A nanobody against a DUF6036 domain-containing protein

The target, a protein from Acidobacteriota, had this sequence: MKDQIEVLLSVVRVLDDLQIPYIVVGSVASSLQGFSRATADVDIVVDIHLEQAAPLFAALKDEYYIDEQAIRRAISLRRSFNAINFDSLSKIDVYVIKDDEFSRQELERRRLEALLPGDEMGKVYIASPEDTVLSKLRWYRRGGEVSERQLSDVVGVLKVQSGRLDLEHMRAWADRLDVRDLLEQLLKESAII

The starting nanobody was: QVQLQESGGGLVQAGGSLRLSCVASGRTLSDYNNVWFRQAPGKERKFVAAILGGRLRYAESVKGRFTISRDNAKNTVHLQMNSLKPEDTAVYYCHSFKINSTDDYWGKGTQVTVSS

Here is the predicted structure of the unmutated complex.
Amino acid sequence: MKDQIEVLLSVVRVLDDLQIPYIVVGSVASSLQGFSRATADVDIVVDIHLEQAAPLFAALKDEYYIDEQAIRRAISLRRSFNAINFDSLSKIDVYVIKDDEFSRQELERRRLEALLPGDEMGKVYIASPEDTVLSKLRWYRRGGEVSERQLSDVVGVLKVQSGRLDLEHMRAWADRLDVRDLLEQLLKESAII
Amino acid sequence: QVQLQESGGGLVQAGGSLRLSCVASGRTLSDYNNVWFRQAPGKERKFVAAILGGRLRYAESVKGRFTISRDNAKNTVHLQMNSLKPEDTAVYYCHSFKINSTDDYWGKGTQVTVSS
Repeated sequence: MKDQIEVLLSVVRVLDDLQIPYIVVGSVASSLQGFSRATADVDIVVDIHLEQAAPLFAALKDEYYIDEQAIRRAISLRRSFNAINFDSLSKIDVYVIKDDEFSRQELERRRLEALLPGDEMGKVYIASPEDTVLSKLRWYRRGGEVSERQLSDVVGVLKVQSGRLDLEHMRAWADRLDVRDLLEQLLKESAII
Repeated sequence: QVQLQESGGGLVQAGGSLRLSCVASGRTLSDYNNVWFRQAPGKERKFVAAILGGRLRYAESVKGRFTISRDNAKNTVHLQMNSLKPEDTAVYYCHSFKINSTDDYWGKGTQVTVSS
């Protein structure tokens, strides 16, 4: 977790300096919002444009093994690229935001949170707990490969955030994302309903 | 498809040397990043040495004692291990990957045992 936090903060600082909107997602988000677990991956969604590819590469290339052409392709195709910190070998997966309503509302609903308790200097934008759950259920259904880990992360968020979740928002989007059945099952298993 | 085969492990006295080799088939290793990992019994697999985009990196515990290199003509990555210590005892794994790719390959490992 400490190597991930240092890597995450260094990248977010660059994104802020370049005025690239971002959201920390995936297992870092679910670990902060639910049950913490060890994870090697740092996942970030970015709202990035092609003219920002060269500045981003220039800002990261001395500390990260990163490929500028991969950044450009990811932006053009709305896909992803990754980078590896030369010192820790920590991997960062960067996803270009999709042009759809769920992604747009996820960005609007992002929350500024401390990565470590009481660390005001280490705040980053994280997906809301509701959207963390929704994203993981969508990945689970579409991917299907690492199902137990994804579901375990969701259960953790549901249990820890119990009483603070916007269930109307979650249910409406779960219908639209075709994961309503999974959401209702996990709410029941987590003793939320 | 890349297949990786480690060799060169064995039993050695503390202070001794071993040279591990990782031979690839199917793809050219120079197109990939190459990493040596090790795993002691009951411990997590840990980074030892890497070639990342042509740059060499070493875990702090092995700096000055271990050297990673690649022989492109033989499609082989080496780990030269000098001044071996009992705490270097582990299964050593060769790992090859590309960033921005699903290409991610592991060897089956080779045992290194350092006796005092």

The site comprised target Asp62 and Ala70 in helices, Phe81, Asn82, Ile84 and Leu89 in strands, and the loop residues Tyr65, Ile66, Asp67, Phe86, Asp87 and Ser88. Numbering is sequential along each chain, with no antibody scheme. All structures and binding effects here were computed, not measured. Each step mutated the reference, meaning the best nanobody so far, and was compared with it.

1. Ile99→Leu and Asp103→Glu both lay in CDR3. Ile99 had touched target Tyr65 and Asn82, while Asp103 had no lasting contact. Predicted affinity increased, and this became the reference. Leu99 also reached target Ile66 and Ile84, and Glu103 stayed off the interface. Branching farther from the backbone probably let leucine fit this greasy patch better, though its effect was not isolated.

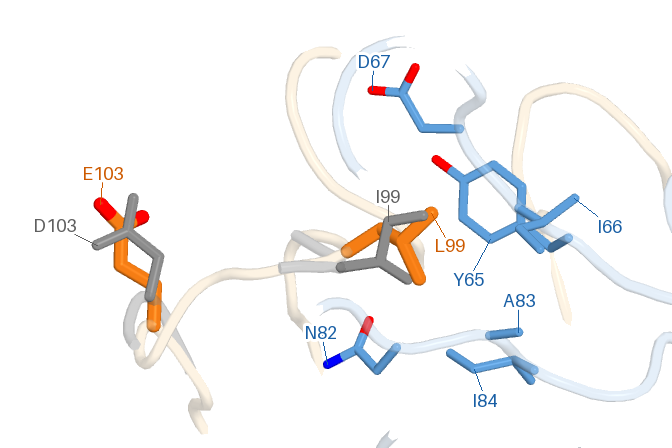
Ile99→Leu and Asp103→Glu with target Tyr65, Ile66, Asn82 and Ile84, showing old side chains in gray, new ones in orange and target residues in blue. Throughout, dashed lines are the polar contacts of just the one model drawn; the text counts only contacts that most of the models share.

2. Asn33→Gly in CDR1 came with Leu52→Thr in CDR2. Asn33 had hydrogen-bonded to target Tyr65, and Leu52 had rested against Tyr65, Phe86 and Leu89. The modelled interaction got far weaker, and the pair was dropped. No reliable complex emerged, plausibly because both mutations stripped support from Tyr65.

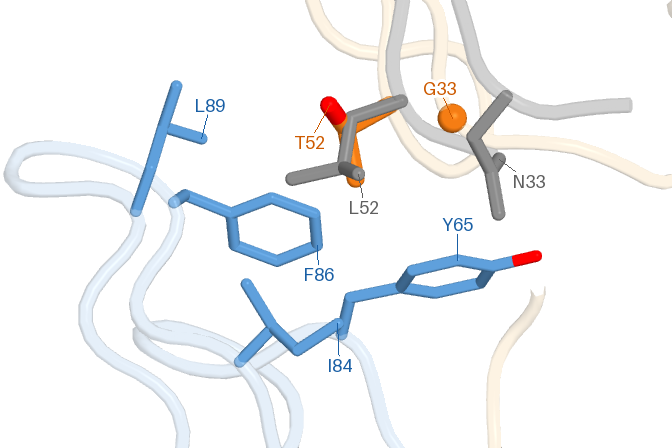
Leu52→Thr and Asn33→Gly with target Tyr65, Phe86 and Leu89.

3. Thr28→Arg changed a CDR1 residue without steady contacts, and Arg57→Ser a CDR2 residue lying against target Phe86. Computed binding went up, and both were kept. Arg28 stayed clear of the target, while Ser57 hydrogen-bonded to the Phe86 backbone. The nanobody's Arg55 gained a hydrogen bond to the backbone of target Asp62, and its framework Phe47 met target Ser88. The smaller serine may have let CDR2 settle closer.

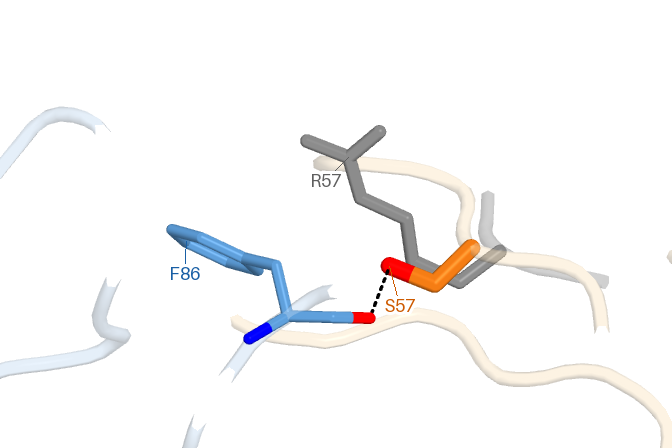
Arg57→Ser beside target Phe86.

4. Arg55→Lys in CDR2 was paired with Phe97→Leu in CDR3. Arg55 had contacted target Phe86 and the Asp62 backbone, and Phe97 had covered target Ile84. The calculation disfavored the pair, so the reference stood. Lys55 kept Phe86 but lost the hydrogen bond, and Leu97 only grazed Ile84, although Leu99 picked up target Ala83. Either shorter side chain could have been responsible.

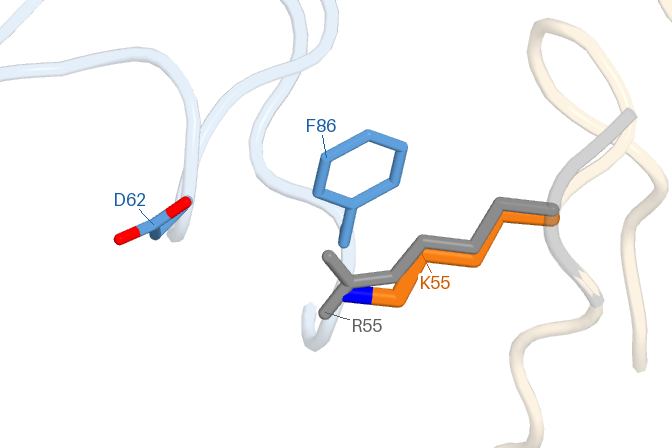
Arg55→Lys with target Asp62 and Phe86.

5. Leu52→Phe, Ser57→Asn and Ser101→Thr were combined. Leu52 had sat among target Tyr65, Phe86 and Leu89, Ser57 had bonded to the Phe86 backbone, and Ser101 in CDR3 had no stable partner. The variant was expected to be a much weaker binder and was discarded. Its placement was uncertain, leaving crowding by the Phe52 ring as only a guess.

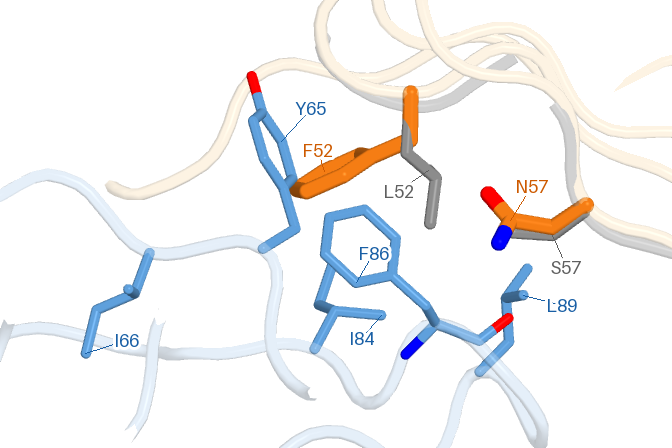
Leu52→Phe and Ser57→Asn, overlaid on the reference pose, with target Tyr65, Phe86 and Leu89.

6. Leu99→Met and Asn100→Val altered neighbours in CDR3. Leu99 had touched target Tyr65, Ile66, Asn82 and Ile84. Asn100 had met target Phe81 and hydrogen-bonded with Asn82, through bonds involving each residue's backbone. Predicted affinity decreased sharply, and neither was kept. Met99 lost Ile66, and Val100 held no steady contact. Valine's side chain cannot hydrogen-bond, which may have helped release the loop from the target strand.

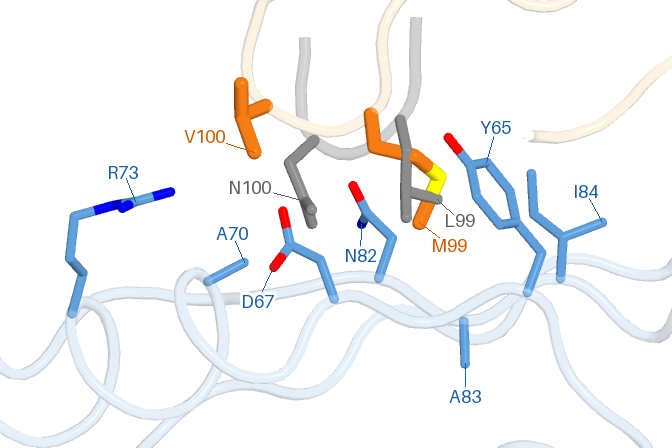
Leu99→Met and Asn100→Val with target Tyr65, Ala70, Asn82 and Ile84.

7. Tyr32→Phe changed a CDR1 residue off the interface, while Leu99→Phe replaced the leucine in the Tyr65–Ile84 patch of the target. Computed binding went down, leaving the reference unchanged. Phe32 remained uninvolved. Phe99 added target Asp67 and Ala83, but the backbone of Asn100 lost its hydrogen bond to target Asn82. The ring may have won its extra contact by displacing the loop.

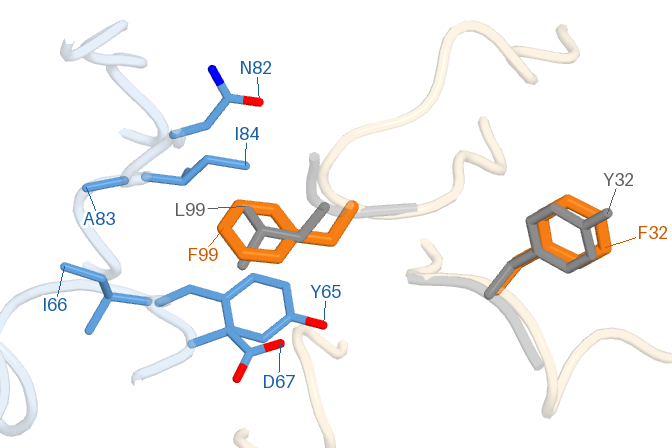
Leu99→Phe and Tyr32→Phe with target Tyr65, Asp67, Asn82 and Ala83.

8. Asn33→Leu, Gly53→Ala and Leu99→Tyr all involved neighbours of target Tyr65. Asn33 had hydrogen-bonded to it, Gly53 in CDR2 had brushed it, and Leu99 had lain against it. The calculation strongly disfavored the set, which was dropped. Leu33 and Ala53 touched Tyr65, but the hydrogen bond was gone. Tyr99 reached target Asp67 and Ala70 and bonded to the Asn82 backbone, yet left Ile84. Asn100 traded its backbone bond to Asn82 for a side-chain one. As in step 7, a ring at 99 seemed to disturb that pairing.

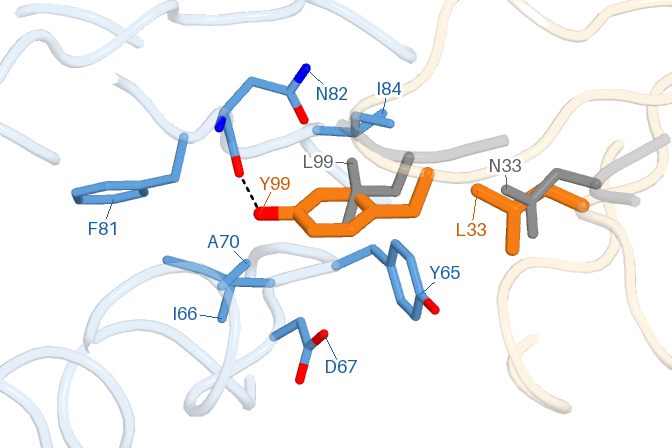
Leu99→Tyr and Asn33→Leu with target Tyr65, Asp67, Ala70 and Asn82.

9. Leu52→Ile and Leu99→Phe replaced the leucines that had shared target Tyr65, one also covering Phe86 and Leu89, the other Ile66, Asn82 and Ile84. The modelled interaction became much weaker, and the reference stayed. No dependable binding mode was found. Since Phe99 had still docked in step 7, suspicion fell on Ile52, whose branch next to the backbone may have fitted poorly.

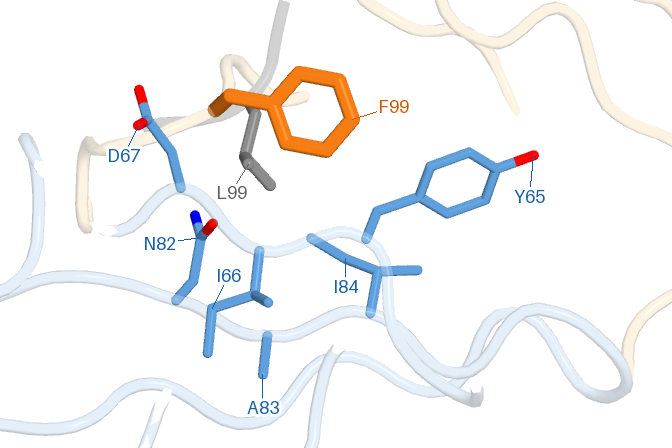
Leu99→Phe with target Tyr65, Ile66, Asn82 and Ile84.

10. Leu52→Arg, Arg55→Tyr and Leu99→Ala came together. Both leucines had contacted target Tyr65, and Arg55 had linked the Asp62 backbone with Phe86. Predicted affinity fell steeply, so all were rejected. The complex could not be modelled with confidence. A charge among hydrophobic residues, a lost hydrogen bond and a cavity at 99 were all possible causes.

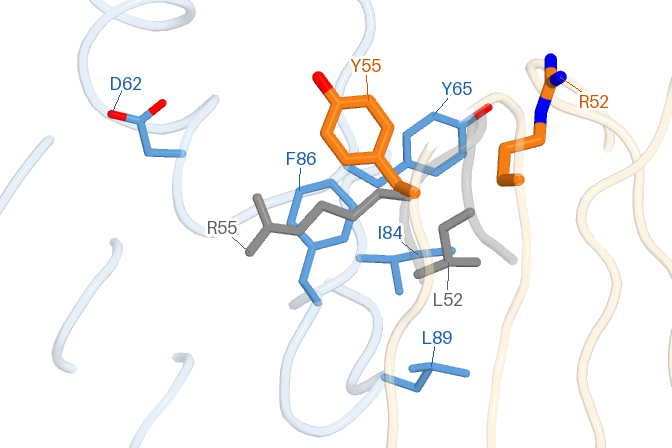
Leu52→Arg and Arg55→Tyr, overlaid on the reference pose, with target Asp62, Tyr65, Phe86 and Leu89.

11. Leu52→Phe was joined by Asn100→Asp. Leu52 had bridged target Tyr65, Phe86 and Leu89, and Asn100 had engaged Phe81 and Asn82. Computed binding dropped far below the reference, which was retained. The variant found no settled orientation. Phe52 may have been too bulky, and aspartate lacks the amide that can donate a hydrogen bond to a backbone carbonyl.

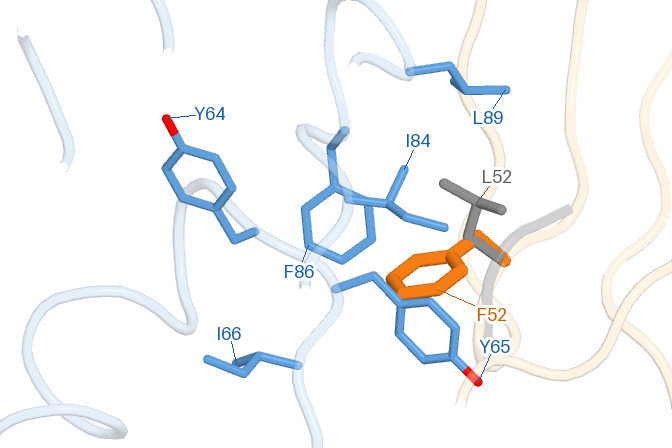
Leu52→Phe, overlaid on the reference pose, with target Tyr65, Phe86 and Leu89.

12. Val35→Ile in CDR1 accompanied Arg55→Tyr and Leu99→Lys. Val35 had touched target Leu89, Arg55 had met Asp62 and Phe86, and Leu99 had spanned Tyr65, Ile66, Asn82 and Ile84. A far weaker binder was expected, and nothing was carried forward. With no trustworthy structure, the cause stayed open, though burying lysine's charge beside isoleucines would probably be costly.

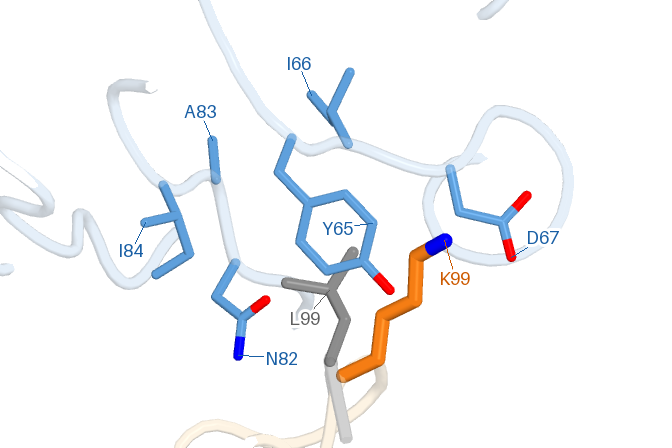
Leu99→Lys with target Tyr65, Ile66, Asn82 and Ile84.

13. Tyr32→Leu, Gly54→Asp and Asp104→Glu changed CDR1, CDR2 and CDR3 residues that had no persistent contact with the target. The modelled interaction got stronger, and this became the reference. The new residues made no steady contact either, so the contacts did not explain the gain.

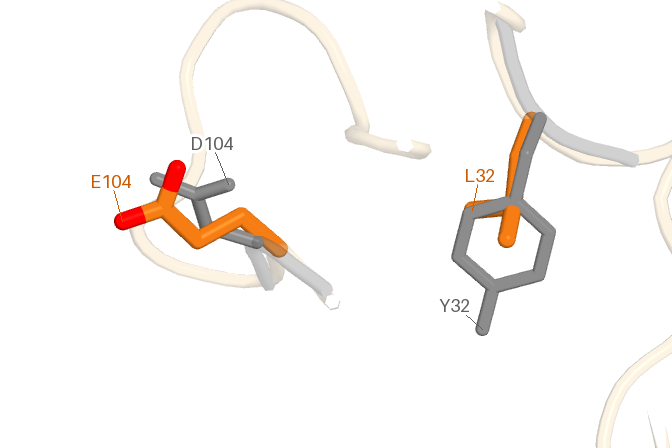
Tyr32→Leu and Asp104→Glu, with no target residue near enough to be drawn.

14. Leu52→Phe was combined with Gly53→Asp and Ser101→Arg. Leu52 had nestled against target Tyr65, Phe86 and Leu89, while Gly53 had only skimmed Tyr65, and Ser101 Asn82. The calculation heavily disfavored the variant, and it was set aside. Like the earlier Phe52 variants, it could not be placed reliably. That suggested too little room for a ring, although the new charges could also have contributed.

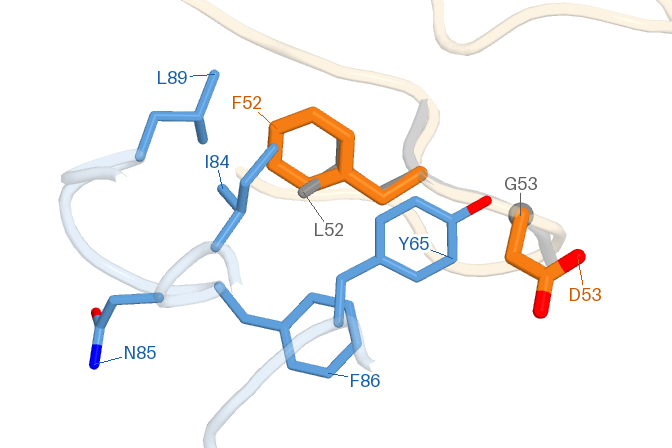
Leu52→Phe and Gly53→Asp, overlaid on the reference pose, with target Tyr65, Phe86 and Leu89.

15. Arg28→Lys came with two reversions, Ser57→Arg and Leu99→Ile. Arg28 had been off the interface, Ser57 had bonded to the backbone of target Phe86, and Leu99 had touched Tyr65, Ile66, Asn82 and Ile84. Predicted affinity decreased greatly, and the reference held. Lys28 made no steady contact, Arg57 kept the hydrogen bond while leaning on Phe86, and Ile99 lost Ile66. That loss echoed step 1, but the mutations could not be separated.

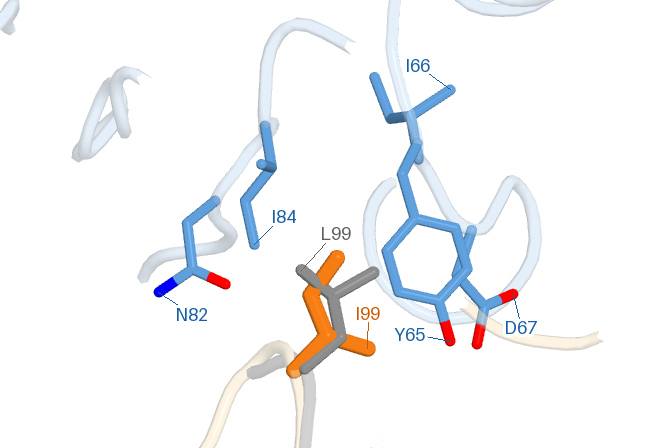
Leu99→Ile with target Tyr65, Ile66, Asn82 and Ile84.

The best design overall came from step 13 and carried Thr28→Arg, Tyr32→Leu, Gly54→Asp, Arg57→Ser, Ile99→Leu, Asp103→Glu and Asp104→Glu. Its interface was modelled confidently, and it was expected to be a far stronger binder than the start.

Its sequence was: QVQLQESGGGLVQAGGSLRLSCVASGRRLSDLNNVWFRQAPGKERKFVAAILGDRLSYAESVKGRFTISRDNAKNTVHLQMNSLKPEDTAVYYCHSFKLNSTEEYWGKGTQVTVSS

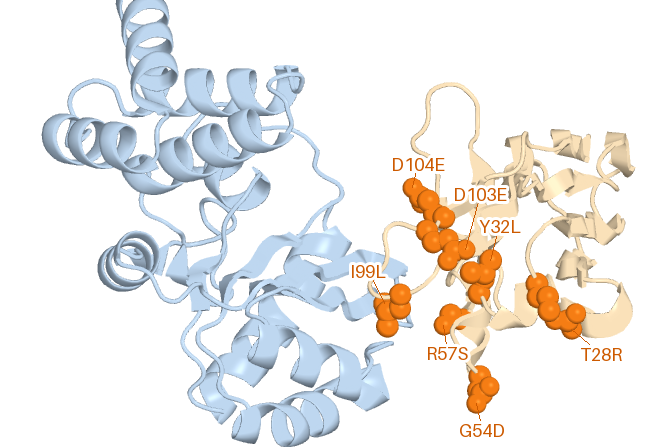
The final complex, with the target in pale blue, the nanobody in pale orange and side chains that differ from the start as orange spheres.

Although mutations were always tested in groups, the predictions favored a consistent interface built on medium-sized hydrophobic side chains. Nanobody Leu52 fitted among target Tyr65, Phe86 and Leu89, and Leu99 against Tyr65, Ile66, Asn82 and Ile84. Phe97 covered target Ile84, while Val35, Phe47 and Ala50 surrounded Leu89. Around this core, the predictions favored hydrogen-bonding residues: Asn33 for target Tyr65, Asn100 for Asn82, Arg55 for the Asp62 backbone and a small Ser57 for the Phe86 backbone. They disfavored every variant that replaced Leu52, put a ring, a charge or another shape in place of Leu99, or gave up Asn33, Arg55 or Asn100. Extra contact that came at the cost of those hydrogen bonds was a trade to avoid.